# A minibinder for ferrous iron transport protein A

An arginine stands on an exposed strand of ferrous iron transport protein A from a Bacillota bacterium, offering a binder both a positive charge and a long, greasy stem. A phenylalanine sits in the loop just before it, and leucines lie farther along the site. Nothing here was measured: every structure and outcome is a prediction.

Target sequence: MGKEKSPPPAPLTCWPAGSWGTVVDLAAEDDAQLAKLLALGIIPGVRLRILRRSPCWIIQIGFTRLALDETLARTILLLPDHPPGVSAFDRDG

Starting 93-residue minibinder: PSEYDEYIDEKAEEVVAFLEEGREPSEEVRELMEELAEEQFRDEFGGDIENYEIAEVNERYPGENIYGVSVVFRNKNDPNDIREFRVYVVRSQ

In silico complex, binder last:
Amino acid sequence: MGKEKSPPPAPLTCWPAGSWGTVVDLAAEDDAQLAKLLALGIIPGVRLRILRRSPCWIIQIGFTRLALDETLARTILLLPDHPPGVSAFDRDG
Amino acid sequence: PSEYDEYIDEKAEEVVAFLEEGREPSEEVRELMEELAEEQFRDEFGGDIENYEIAEVNERYPGENIYGVSVVFRNKNDPNDIREFRVYVVRSQ
């Protein structure tokens, strides 16, 4: 009876504020961007929460909060870190 | 939307200016970073924050175009009970 569909991975910039996500990949454009992400502990497997989207992204990883510009925020690919909240029957509205 | 959310929005504009201009962080950027650390303390430990005071605010530069602070809270009645929160602002360029 149907299959559950998870959203595909997408840049941090595509998720609403309040979202939790797990980093699955980094789409850095060059080694300098990658080095910045790694220096901040932003690596695959890390769980984060998006606190704010605009005019800059504020995210939280553990006891650290980060303010990122859009360019860096787009390089961080996330999967949602929450299960589907309702069945198809509950969402018929 | 709380007064706190409006305050964070106001400070976020200073973060954008810092990210775009490449100059030293303004007092407003530093204030935002401290507020984010205090907010996280309240999220994790609630009203217990009244038993703590800010003992240190240390600047950190963990990589190129990364500005950070570490905010150390210390229990007023137990100098060995400390809680540290970190906040970073990261420029893509």

In the starting model, binder strand 3 paired with the target backbone at F63, R65 and A67, while binder helix 2 lay against target Q60, F63 and R65. Each step mutated the working design, meaning the best so far, and was compared with it. All mutations were in the binder.

## Step 1: D9N/Q40S

D9, in helix 1, had no steady target contact. Q40, in helix 2, packed against target Q60, F63 and R65 and hydrogen-bonded to the G62 backbone. The pair left predicted binding about the same and was not kept.

N9 touched target P55, while S40 retained only R65, with which it formed a hydrogen bond. Either the glutamine's wider reach was worth little or the new contacts offset its loss.

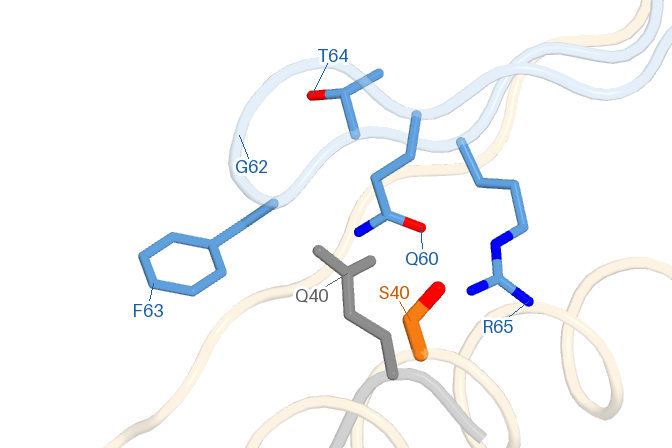
Q40S near target Q60, G62, F63, T64 and R65, with the old side chain gray, the new one orange and target residues blue. Only one of the repeated predictions is pictured each time, with dashes for its possible hydrogen bonds; a bond that most other predictions lack is treated as absent in the text.

## Step 2: V90I/S92L

V90, in strand 3, nestled among target K36, L40, L68 and L72 and paired with the A67 backbone. S92, in the following loop, hydrogen-bonded to target K36 and D69 and touched T71 and L72. The double mutant was predicted to bind far worse and was discarded.

The model could no longer place the binder with confidence. Isoleucine may have crowded a snug hollow, and leucine lacks the hydroxyl that serine offered D69, but either mutation could have been responsible.

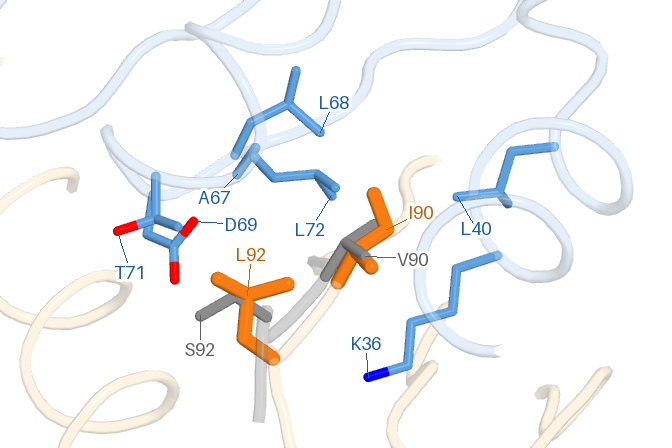
V90I/S92L beside target K36, L40, A67, L68, D69, T71 and L72.

## Step 3: I66E

Binder I66, in strand 2, rested against target K36 and L40. Glutamate there was expected to hurt, so isoleucine stayed.

No reliable bound arrangement emerged. A carboxylate might seem a good partner for the lysine, but shielding a charge from water beside the leucine probably cost more than it returned.

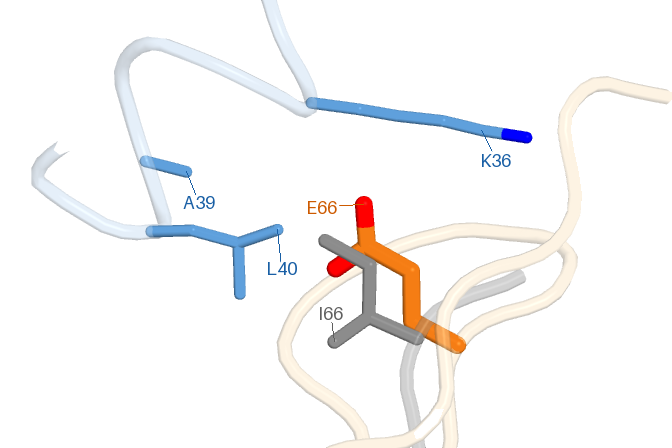
I66E near target K36, A39 and L40.

## Step 4: Q40F

Binder Q40 lay across target Q60, F63 and R65, with its hydrogen bond to the G62 backbone. With phenylalanine in its place, the modelled interface improved greatly, and this became the working design.

F40 packed against the same three residues and added T64. The G62 hydrogen bond disappeared, as did the salt bridge from binder E39 to target R65. A broad, flat ring probably covered the target's phenylalanine and arginine stem well enough to outweigh both polar losses.

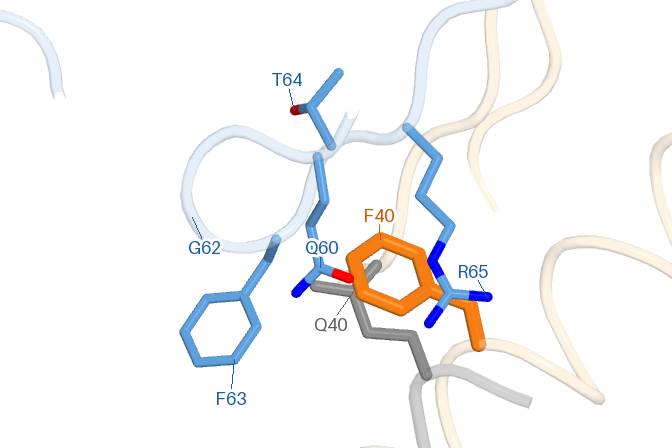
Q40F among target Q60, G62, F63, T64 and R65.

## Step 5: E6R

E6, early in helix 1, made no lasting contact with the target. Reversing its charge was expected neither to help nor to hurt, and the mutation was dropped.

R6 found no partner either, suggesting that this position was too remote for its charge to matter.

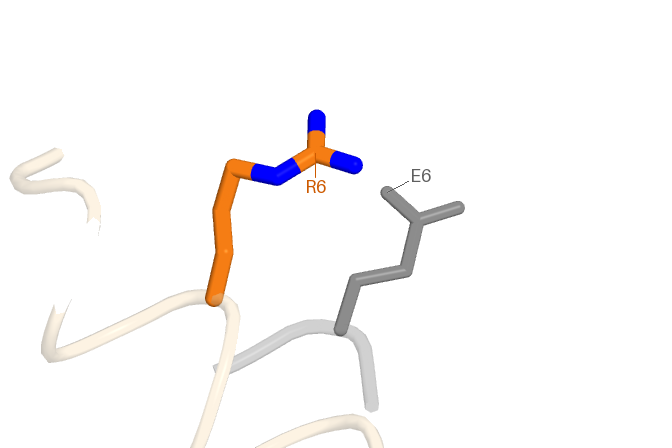
E6R, with the old binder laid onto the new pose and no target residue close enough to draw.

## Step 6: Q93N

Q93, the binder's terminal residue, only grazed target K36 and D69. Shortening it made little difference to predicted binding, and glutamine remained.

N93 brushed K36 alone. Chain ends are often mobile, so the faint contact with D69 was probably worth little.

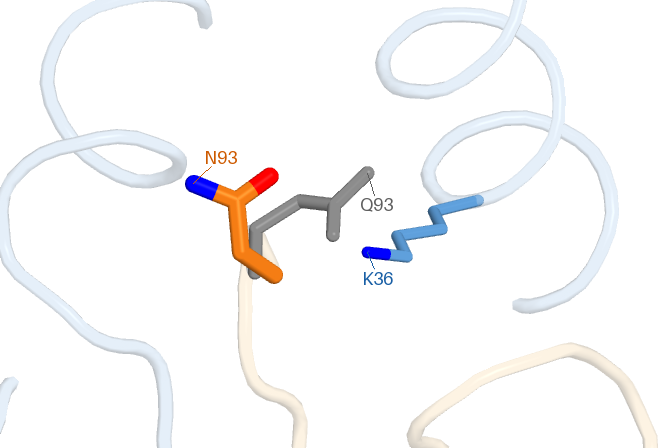
Q93N beside target K36.

## Step 7: V15A

V15, in helix 1, had no regular partner on the target. By the model, the alanine variant was about as likely to bind, and it was set aside.

A15 also stayed clear of the target, so the smaller side chain apparently took nothing from the interface.

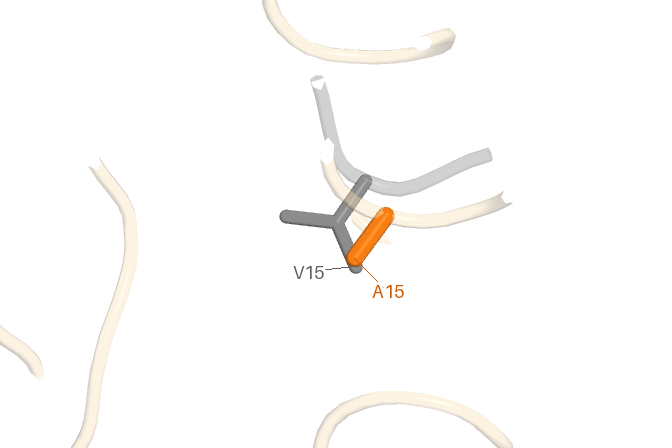
V15A, with no target residue near enough to draw.

## Step 8: I66T

Binder I66 still packed against target K36 and L40. With threonine, the modelled interface held roughly level, and the working design was unchanged.

T66 kept K36 but lost L40. A backbone hydrogen bond to target K36 appeared at binder E64, while another vanished at S92. Threonine is branched like isoleucine and uncharged, which may explain why it was tolerated where glutamate was not.

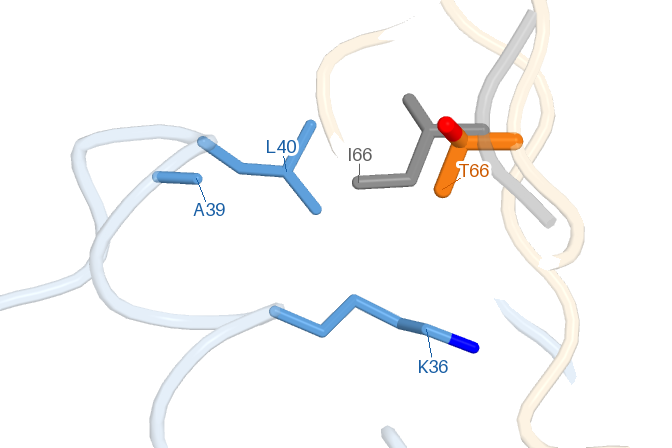
I66T near target K36, A39 and L40.

## Step 9: R86I

R86, in strand 3, paired with the backbone of target F63 and R65, and both packed against and hydrogen-bonded to T64. Isoleucine was predicted to bind about equally well and was not adopted.

I86 preserved the pairing and packing, losing only the hydrogen bond to T64. This position seemed to work mainly through its backbone, which a strand-favoring isoleucine could present equally well.

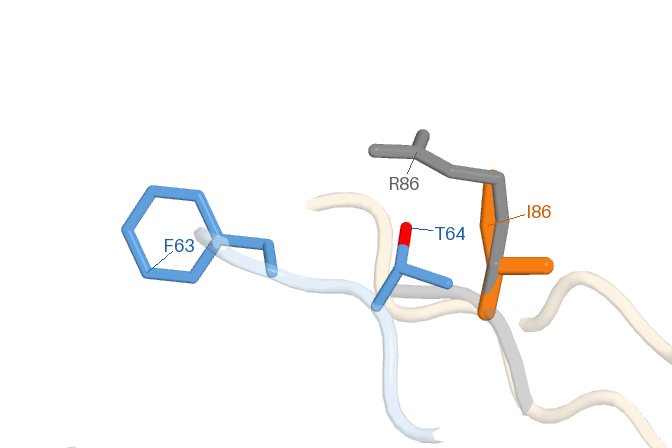
R86I beside target F63 and T64.

## Step 10: Y88F

Y88, in strand 3, covered target L40, T64 and L66 and paired with the backbone of R65 and A67. Removing its hydroxyl had little predicted effect on binding, and tyrosine was retained.

F88 reproduced all these contacts, suggesting that the ring did the side chain's work.

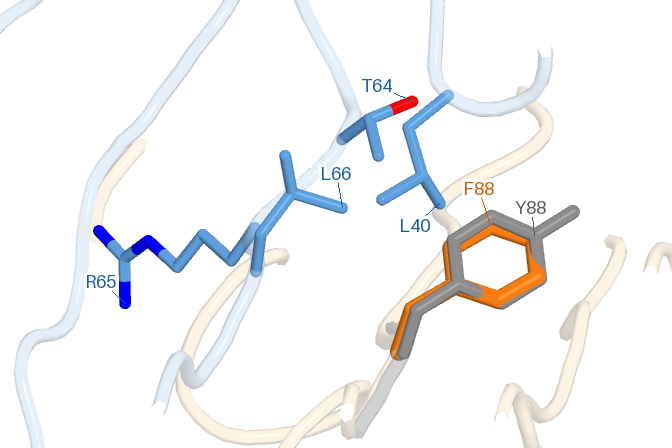
Y88F against target L40, T64, R65 and L66.

## Step 11: A12G/Y88Q

A12, in helix 1, lightly touched target C56, while Y88 lay over target L40, T64 and L66. Together, the mutations were predicted to diminish binding, and neither was carried forward.

G12 had no steady contact. Q88 kept the backbone pairing and the packing on T64 and L66 but lost L40, and binder S92 lost its backbone hydrogen bond to target K36. A polar amide probably covered the leucines less well than either aromatic ring, although glycine may also have loosened helix 1.

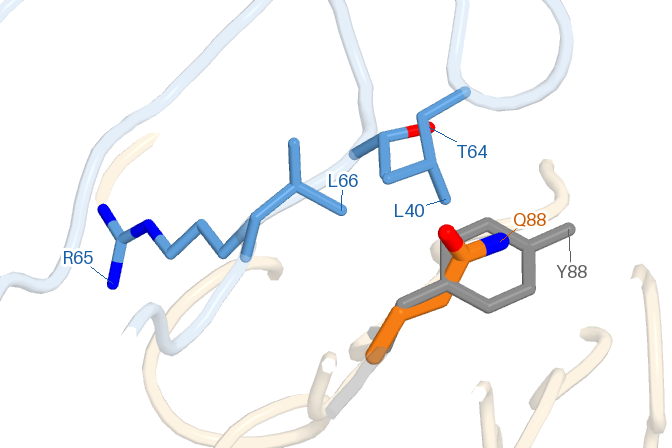
Y88Q near target L40, T64, R65 and L66.

## Step 12: V87A

V87, in strand 3, made only glancing contact with target R65. The alanine variant was far less likely to bind, by the model, and was rejected.

A87 grazed R65 just as valine had, so the contacts did not explain the result. Side chains alternate faces along a strand, and valine may have supported the binder's own fold, steadying R86 and Y88 on either side.

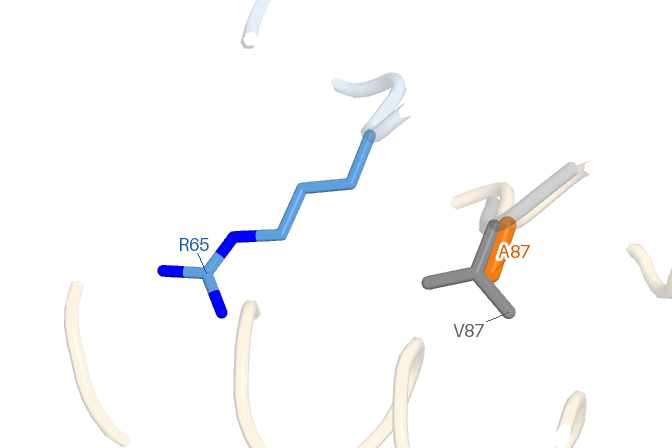
V87A beside target R65.

## Step 13: L36Y/V89I

Binder L36, in helix 2, had touched target I58 and R65 at the start but had no steady contact in the working design. V89, in strand 3, barely reached target A67. The pair was predicted to boost binding, and both mutations entered the working design.

Y36 packed against target R65, while I89 still only skimmed A67. Binder E44 gained packing on target F63, and binder E64 a backbone hydrogen bond to target K36. Aromatic rings sit well against arginine, making tyrosine a plausible contributor, but neither mutation was tested alone.

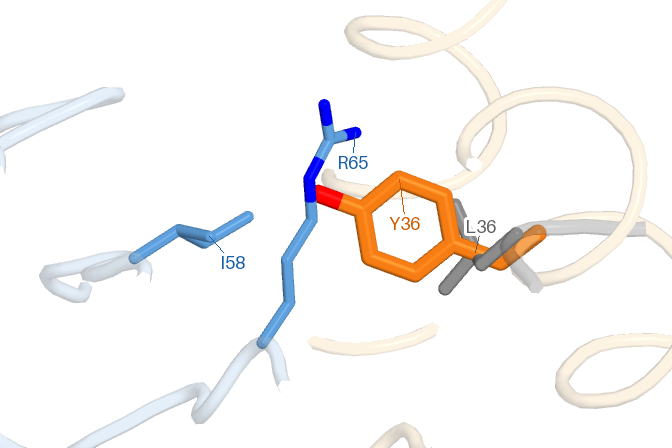
L36Y near target I58 and R65.

## Step 14: V16L

V16, in helix 1, packed against target C56. Leucine left the modelled interface neither better nor worse overall, so valine stayed.

L16 made no steady target contact. Losing C56 without a clear penalty suggested that this contact was peripheral.

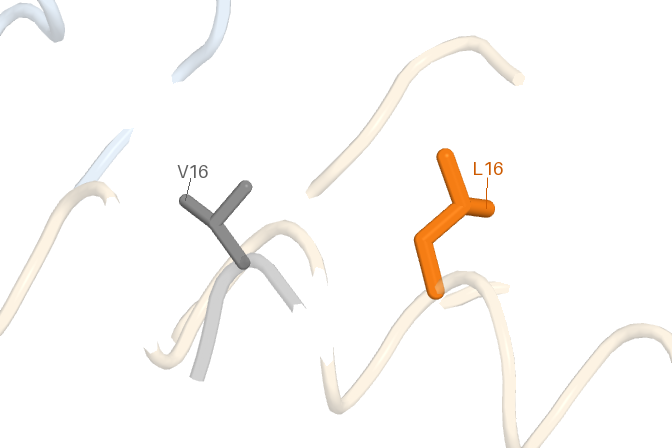
V16L, with the old binder laid onto the new pose and no target residue close enough to draw.

## Step 15: D43Q

D43, in helix 2, formed a salt bridge with target R65. The glutamine variant was expected to bind much as before and was not kept.

Q43 hydrogen-bonded to R65 instead, while binder F45 lost its packing on target F63. A neutral polar partner apparently sufficed, perhaps because water weakens salt bridges at the edge of an interface.

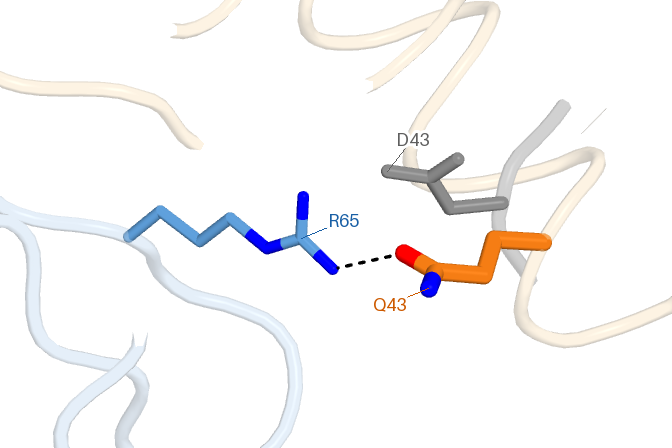
D43Q beside target R65.

## Step 16: F40L/E44D

In helix 2, F40 packed against target Q60, F63, T64 and R65, while E44 hydrogen-bonded to Q60 and touched F63. With both shortened, the modelled interface deteriorated sharply, and the pair was discarded.

Binder L40 reached only Q60 and R65, and D44 kept F63 but lost the hydrogen bond. Given step 4, removal of the ring was a likely cause, though the shorter acid may have shared the blame.

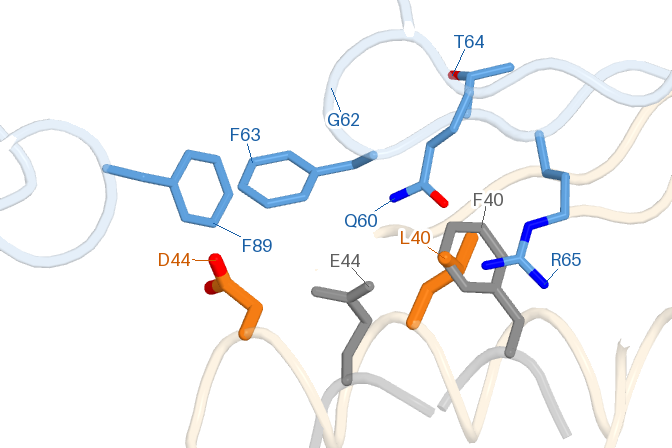
F40L/E44D near target Q60, G62, F63, T64, R65 and F89.

## Step 17: L19F

L19, in helix 1, rested on target C56. Phenylalanine brought no clear change in predicted binding and was not adopted.

F19 had no consistent target contact. As in step 14, a contact with C56 appeared dispensable.

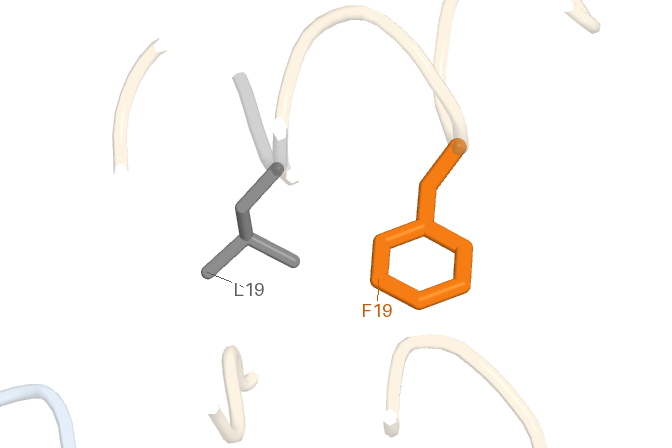
L19F, with the old binder laid onto the new pose and no target residue close enough to draw.

## The final design

The best design overall came from step 13 and carried L36Y/Q40F/V89I. It had a confidently modelled interface and was predicted to bind far better than the starting design.

Final sequence: PSEYDEYIDEKAEEVVAFLEEGREPSEEVRELMEEYAEEFFRDEFGGDIENYEIAEVNERYPGENIYGVSVVFRNKNDPNDIREFRVYIVRSQ

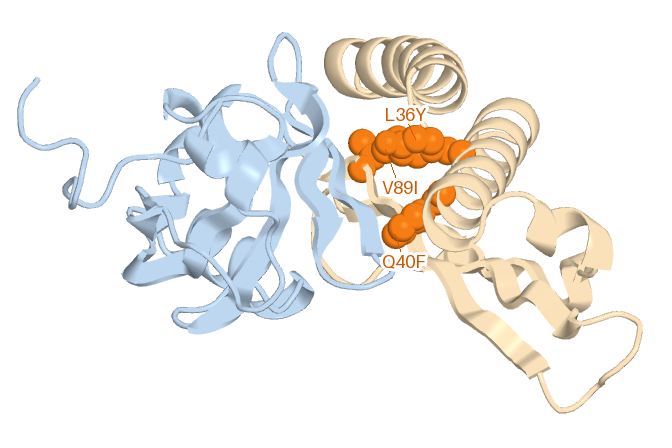
The whole final complex, with the target pale blue, the binder pale orange and side chains that differ from the start shown as orange spheres.

## What this target wants

The predictions favored a binder strand paired with the target backbone at F63, R65 and A67 through binder positions 86, 88 and 90, with aromatic side chains covering the neighboring surface. The clearest preference was for phenylalanine at binder position 40, against target Q60, F63, T64 and R65. Tyrosine at 36, also against R65, was favored in combination with isoleucine at 89. At 88, either tyrosine or phenylalanine suited target L40 and L66.

The models also supported keeping binder V87, the compact V90 among the target's leucines, and S92 as a partner for target D69, although the last two were only changed together. Position 66 accepted isoleucine or threonine, 43 an acid or an amide facing R65, and 86 arginine or isoleucine. The terminal residue and most tested positions in helix 1 showed little preference.

The predictions argued against glutamate at binder position 66, alanine at 87 and enlarging 90 and 92 together. They also disfavored both double mutations that removed a ring from 40 or 88.